Client: The target is YxiS from Bacillaceae, possibly a single domain of it: MDHRSKEKEIIEKYQQDEKMMILAFAQWCINHDIDPVEVYSIAYPQQEENTLLKEAVASTVSKEESEEIPLSSLFAVFEIYGNEELAFALSEKVKSLK

My starting design is a 91-residue minibinder: SERRRAFFEMIEKMSDEEQRKLARALFEAGERLLEEAEEGGEGSERFEKLMRALRALRALYRQAKKSGDFSFKVIIFLIYVALEEVLEEAQ

The two are predicted to dock like this:
């Protein structure tokens, strides 16, 4: 009914989507003994604050408690949401692993 | 792929409650498959790949259940892609 309430709901849902994507990304990093901050900075090199990343890292579990998340799933979710920056950063890091 | 986008658009039309129920149903189905695999069922390479993916996605689901800040829609999509790839490798 209220345009402000509808806009706020849309923003909150997008933020939940973004947080989940970043959690999945961070967990992949943890499972490979990679600092998620390092890889995230490839995507956003001029960002000084990483509030979403810090929240996501706090929600990760150890690699002993989780298997690695499939790369194809990560790339697919970044593609569907148009997150070219994280897709590029992940791709570059994967290449550097071998 | 067009199939992944069609599935994603279907999820987007679901309510938050429907998404949460679907994510729970997928989680519970995955738990049953993982229990069966632990009972010594022989698995193909494709089945083992699926099991590893389900274990990873189970961890994400558990975190999303603890906090209202994480999207169930994204988890559902991650699971869908993992399943799709396992099925496509069979062809």
């Amino acid at each position: 009914m209220d345009h402000r309430s509808k806009e706020k709901e849309i923003i909150e849902k997008y933020q939940q989507d973004e947080k989940m994507m970043i959690l999945a990304f961070a967990q992949w990093c943890i499972n490979h003994d990679i600092d998620p901050v390092e890889v995230y900075s490839i995507a956003y090199p001029q960002q000084e604050e990483n509030t979403l990343l810090k929240e996501a890292v706090a929600s990760t579990v150890s690699k002993e408690e989780s298997e690695e998340i499939p790369l194809s799933s990560l790339f697919a979710v970044f593609e569907i949401y148009g997150n070219e920056e994280l897709a590029f950063a992940l791709s570059e890091k994967v290449k550097s692993l071998k | 792929s067009e199939r992944r986008r069609a599935f994603f658009e279907m999820i987007e039309k679901m309510s938050d409650e429907e998404q949460r129920k679907l994510a729970r149903a997928l989680f519970e189905a995955g738990e049953r498959l993982l229990e069966e695999a632990e009972e010594g069922g022989e698995g193909s390479e494709r089945f083992e790949k699926l099991m590893r993916a389900l274990r990873a996605l189970r961890a994400l689901y558990r975190q999303a259940k603890k906090s209202g800040d994480f999207s169930f829609k994204v988890i559902i999509f991650l699971i869908y892609v993992a399943l799709e790839e396992v099925l496509e490798e069979a062809q």

How does it sit?

Consultant: Every structure and binding outcome here is a computed prediction, with no assay behind it. The binder's helices 3 and 4 and their connecting loop make most of the contacts. Its Leu60, Phe70, Val74 and Leu78 cover a largely nonpolar target surface including Met20, Leu23 and Val77. Its Ser71 and Lys73 meet target Asp17, while helix 1 reaches target Ile80.

Client: What about L78F with E85S? Binder Leu78 packs against target Ser73 and Val77, and Glu85 hydrogen-bonds to target Ser72.

Consultant: Predicted binding is much weaker. Phe78 adds target Ile69 and Pro70, but Ser85 has no lasting partner and helix 3's contacts rearrange. Either the bulky ring or the lost hydrogen bond could be responsible.

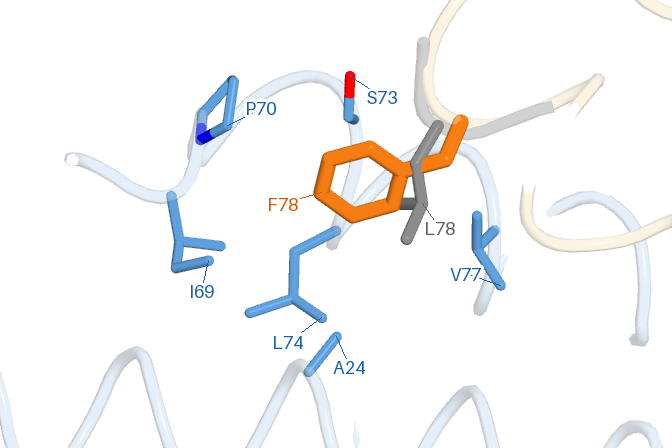
L78F near target Ile69, Pro70, Ser73 and Val77, with the old side chain gray, the new one orange and target residues blue. Only one of the repeated predictions is pictured each time, with dashes for its possible hydrogen bonds; the text follows the consensus of the predictions, so the two can differ.

Client: And D16P with S71V? Binder Asp16 forms a salt bridge with target Lys13. Ser71 hydrogen-bonds to target Asp17 and, backbone to backbone, to Gln16.

Consultant: The pair is computed to be highly unfavorable, with no reliable binding arrangement. Proline may disturb helix 2, and valine lacks serine's hydroxyl, but their effects cannot be separated.

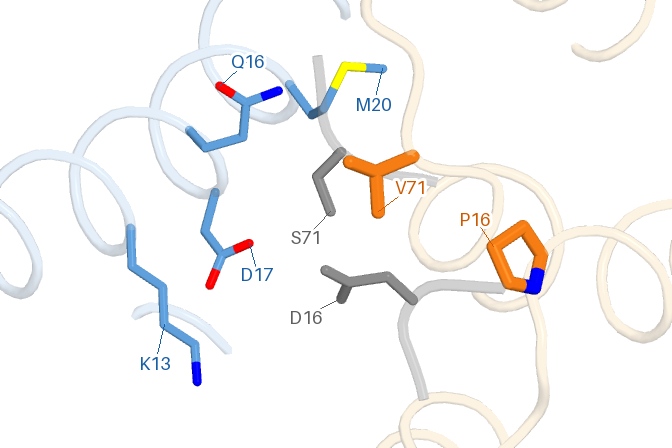
S71V and D16P near target Lys13, Gln16 and Asp17.

Client: Binder Val81, in helix 4, rests on target Ser73 and Ala76. How does V81L fare?

Consultant: It is predicted to impair binding. Leucine touches the same residues, but hydrogen bonds from binder Gln63 and Leu78 to the target disappear. The longer side chain may push the surfaces apart.

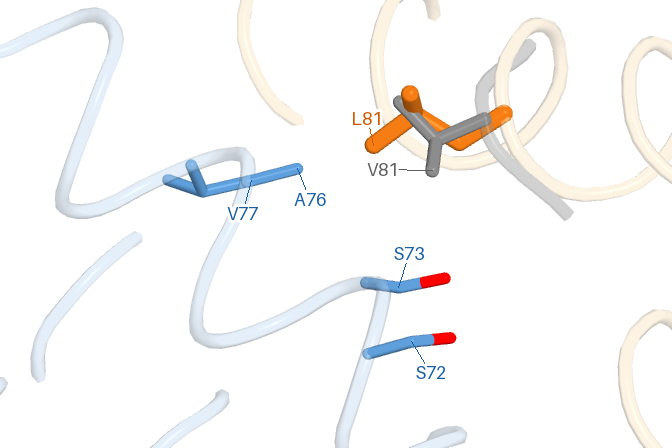
V81L beside target Ser73 and Ala76.

Client: Consider R55K with F70Y. Binder Arg55 lies against target Glu67, and Phe70 against target Lys19, Met20, Leu23 and Ser59.

Consultant: Predicted binding is about the same, so the parent sequence stays. Lys55 still meets target Glu67, while Tyr70 keeps most of the ring's packing and hydrogen-bonds to target Ser59. Preserving both charge and ring probably explains the tolerance.

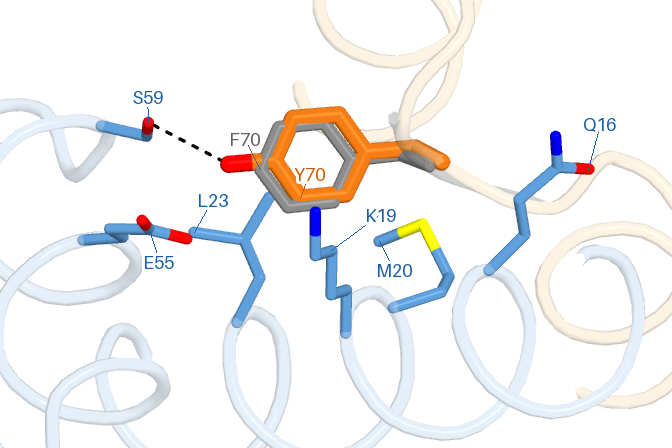
F70Y among target Lys19, Met20, Leu23 and Ser59.

Client: What if F70L replaces that ring, while S71R replaces the serine bonded to target Gln16 and Asp17?

Consultant: The modelled interface deteriorates. Leu70 retains only target Lys19. Arg71 forms a salt bridge with target Asp17, but loses the backbone bond and approaches the like-charged target Lys13. Reduced nonpolar burial and repulsion may both contribute.

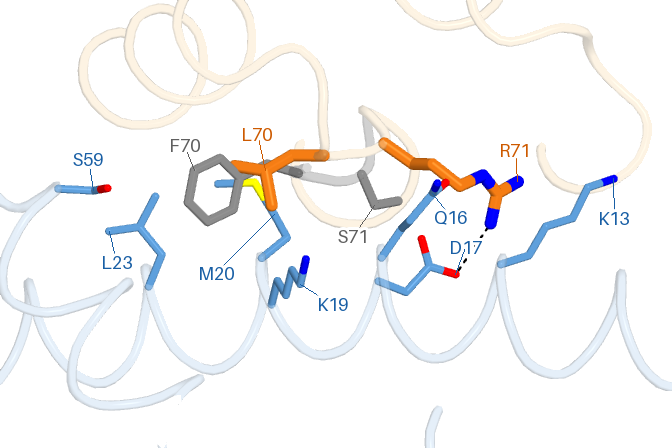
S71R and F70L near target Lys13, Asp17, Lys19 and Met20.

Client: How about S71L with K73F? Binder Ser71 and Lys73 both engage target Asp17, the lysine through a salt bridge.

Consultant: This variant is predicted to impair binding severely, and no trustworthy placement emerges. Two nonpolar replacements would plausibly leave the target's carboxylate without partners.

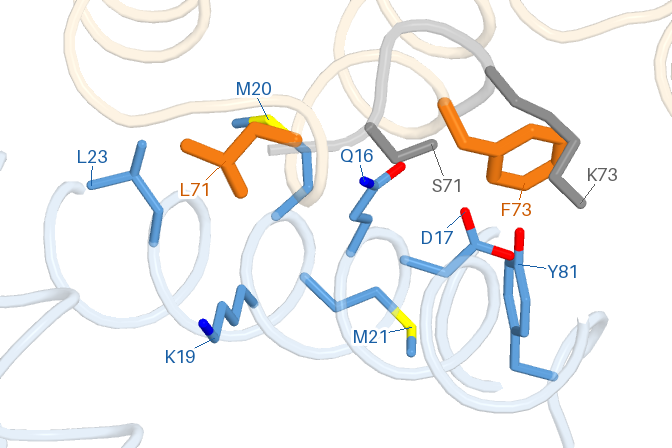
S71L and K73F, overlaid on the parent's pose, near target Gln16, Asp17 and Met20.

Client: Binder Ala59, in helix 3, only grazes target Val61 and Ser66. What does A59V do?

Consultant: The modelled interface improves, and this becomes the parent sequence. Valine packs against both residues, probably filling space that alanine leaves open. Binder Gln63 also gains contact with target Val61.

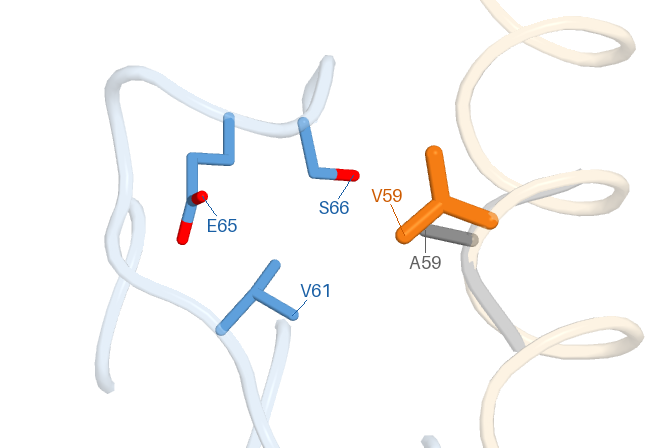
A59V beside target Val61 and Ser66.

Client: What about A56E with E85P? Binder Ala56 sits against target Glu67 and Ile69, and Glu85 bonds to target Ser72.

Consultant: Predicted binding is far weaker. The binder shifts, neither new residue holds a contact, and helix 3 loses packing on target Glu67 and Pro70. Glutamate may be repelled by that acidic loop, and proline may disrupt helix 4.

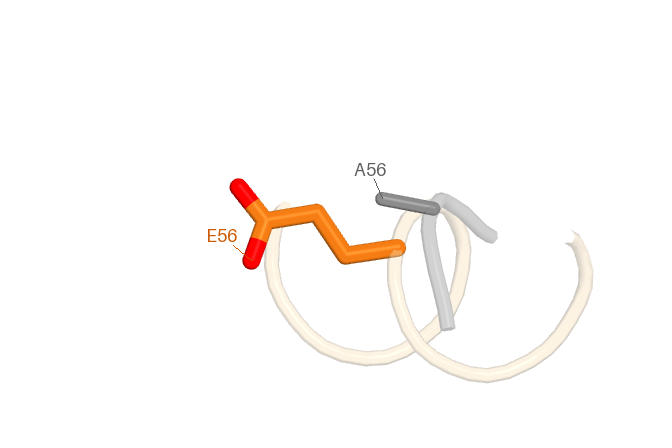
A56E, with the old binder overlaid on the new pose and no target residue near enough to draw.

Client: And D16E with F77I? Binder Asp16 pairs with target Lys13, while Phe77 covers target Ala76, Val77 and Ile80.

Consultant: The modelled interface is of similar quality, and the parent sequence stands. Glu16 loses the salt bridge, suggesting it is dispensable. Ile77 keeps target Val77 and Ile80, and new packing by binder Val74 and Leu78 may offset the losses.

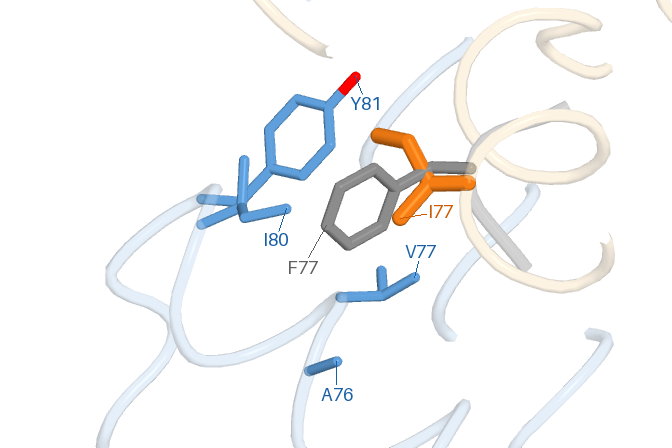
F77I near target Ala76, Val77 and Ile80.

Client: Suppose R5Q accompanies L78F. Binder Arg5 touches target Ile80, and Leu78 touches target Ser73 and Val77.

Consultant: The combination is computed to be strongly unfavorable. Gln5 keeps its contact and Phe78 adds target Ala24, Ile69 and Leu74, yet binder Val59 loses target Ser66. Both variants containing L78F fare badly, which suggests crowding, although neither isolates it.

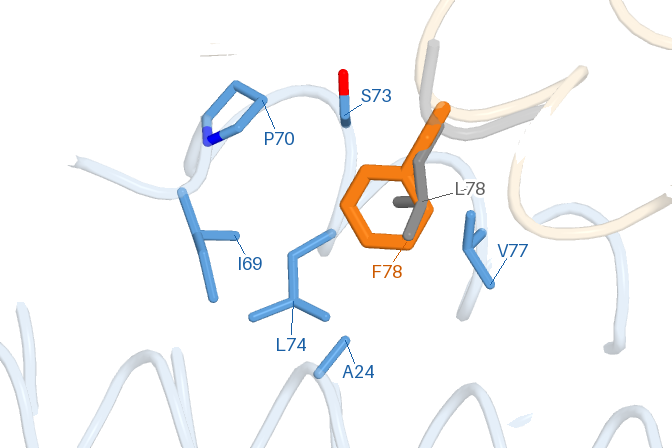
L78F among target Ala24, Ile69, Ser73, Leu74 and Val77.

Client: What happens with A56S and L57F? Binder Ala56 contacts target Glu67 and Ile69, while Leu57 scarcely reaches Ile69.

Consultant: Predicted binding is stronger, and both mutations join A59V in the parent sequence. Ser56 hydrogen-bonds to the backbone of target Glu68, and Phe57 packs against target Ile69, Pro70 and Ser73. A small hydrogen-bond donor and a broad ring seem to suit this loop, though neither can take sole credit.

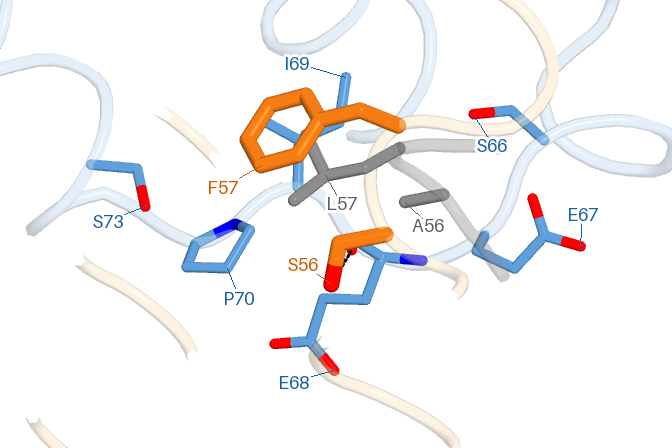
A56S and L57F beside target Glu68, Ile69, Pro70 and Ser73.

Client: How about R4L with L78M? Binder Arg4 now just brushes target Ala76, and Leu78 still meets target Ser73 and Val77.

Consultant: Predicted binding hardly changes, so neither is kept. Leu4 remains peripheral, while Met78 preserves leucine's contacts and adds target Ala24. A flexible chain may fit where a rigid ring struggles.

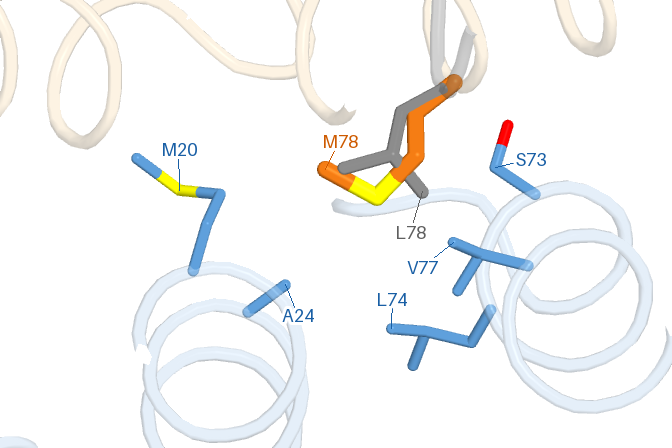
L78M near target Ala24, Ser73 and Val77.

Client: And F77L alone, replacing the binder's ring over target Ala76, Val77 and Ile80?

Consultant: It is computed to be roughly neutral and is not adopted. Leucine retains only target Val77. As with isoleucine, a smaller nonpolar side chain appears sufficient.

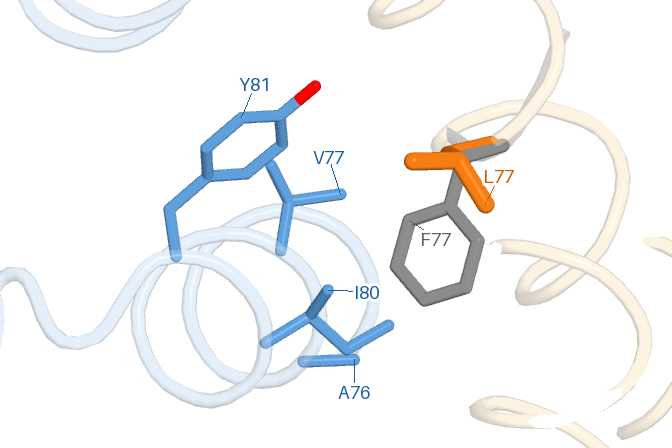
F77L near target Ala76, Val77 and Ile80.

Client: Binder Ala82, in helix 4, makes glancing contact with target Pro70 and Ser73. What about A82G?

Consultant: The modelled interface neither improves nor deteriorates appreciably, and alanine stays. Glycine just skims target Ser73, so the methyl group probably contributes little.

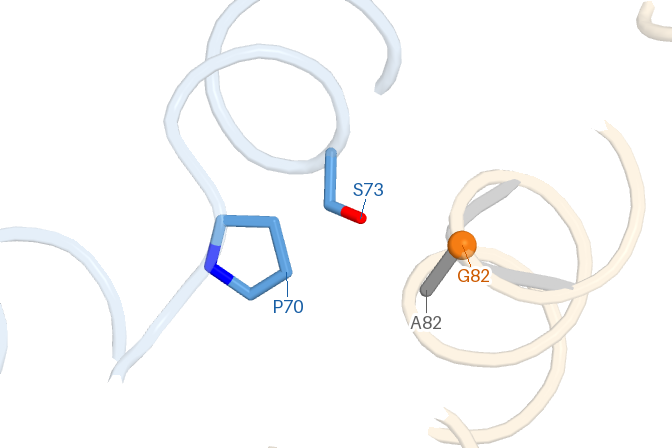
A82G near target Pro70 and Ser73.

Client: How does R58N fare? In the parent sequence, Arg58 forms a salt bridge with target Glu67 and a hydrogen bond to the backbone of target Glu65.

Consultant: The mutation is predicted to impair binding. Asparagine makes no persistent target contact, presumably lacking the reach and positive charge this acidic stretch favors.

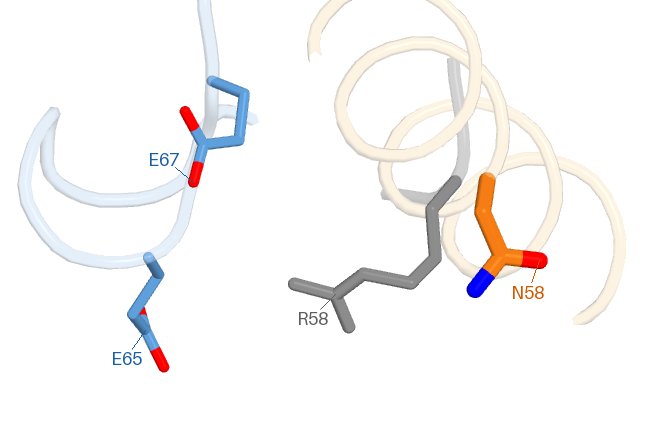
R58N near target Glu65 and Glu67.

Client: What about K73Q with E85K? Binder Lys73 pairs with target Asp17, and Glu85 with target Ser72.

Consultant: The modelled interface deteriorates sharply, leaving no dependable pose. Neutralizing one charge and reversing the other may unsettle both ends of helix 4, but their separate effects are unknown.

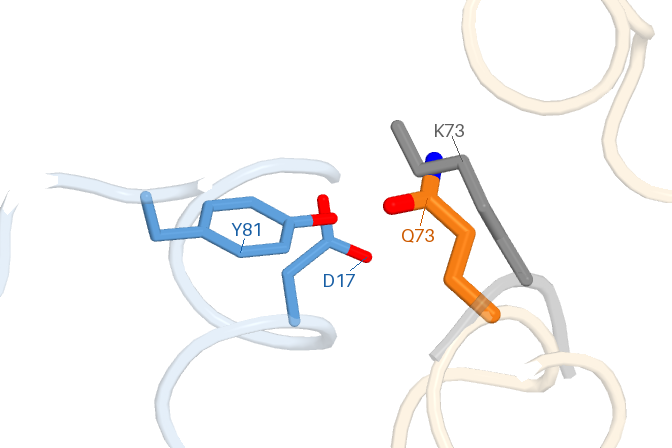
K73Q, overlaid on the parent's pose, near target Asp17 and Tyr81.

Client: Which design comes out best?

Consultant: The one carrying A56S, L57F and A59V, with a confidently modelled interface and stronger predicted binding than the start: SERRRAFFEMIEKMSDEEQRKLARALFEAGERLLEEAEEGGEGSERFEKLMRALRSFRVLYRQAKKSGDFSFKVIIFLIYVALEEVLEEAQ

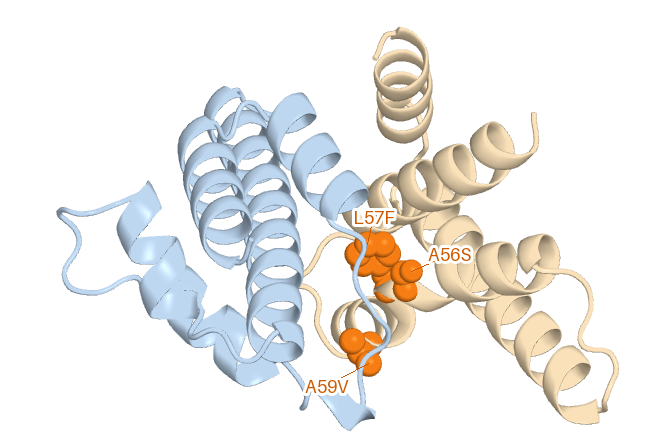
The final complex, with the target pale blue, the binder pale orange and the changed side chains as orange spheres.

Client: So what does this target want from a binder?

Consultant: The predictions favor close packing by helix 3 along the target's acidic loop. That means valine at binder position 59, serine at 56 together with phenylalanine at 57, and a long, positive side chain at 58.

Over the target's nonpolar surface, they favor an aromatic ring at binder position 70, leucine or methionine at 78 and compact valine at 81, while 77 accepts smaller nonpolar residues. Binder Leu60 and Val74 also pack here, but no variant tests them.

They also favor keeping binder Ser71 and Lys73 against target Asp17, and Glu85 against target Ser72, although these change only in paired mutations. Leucine at binder position 81 and asparagine at 58 are best avoided. On less direct evidence, so are a ring at 78, an acid at 56 and proline within the helices.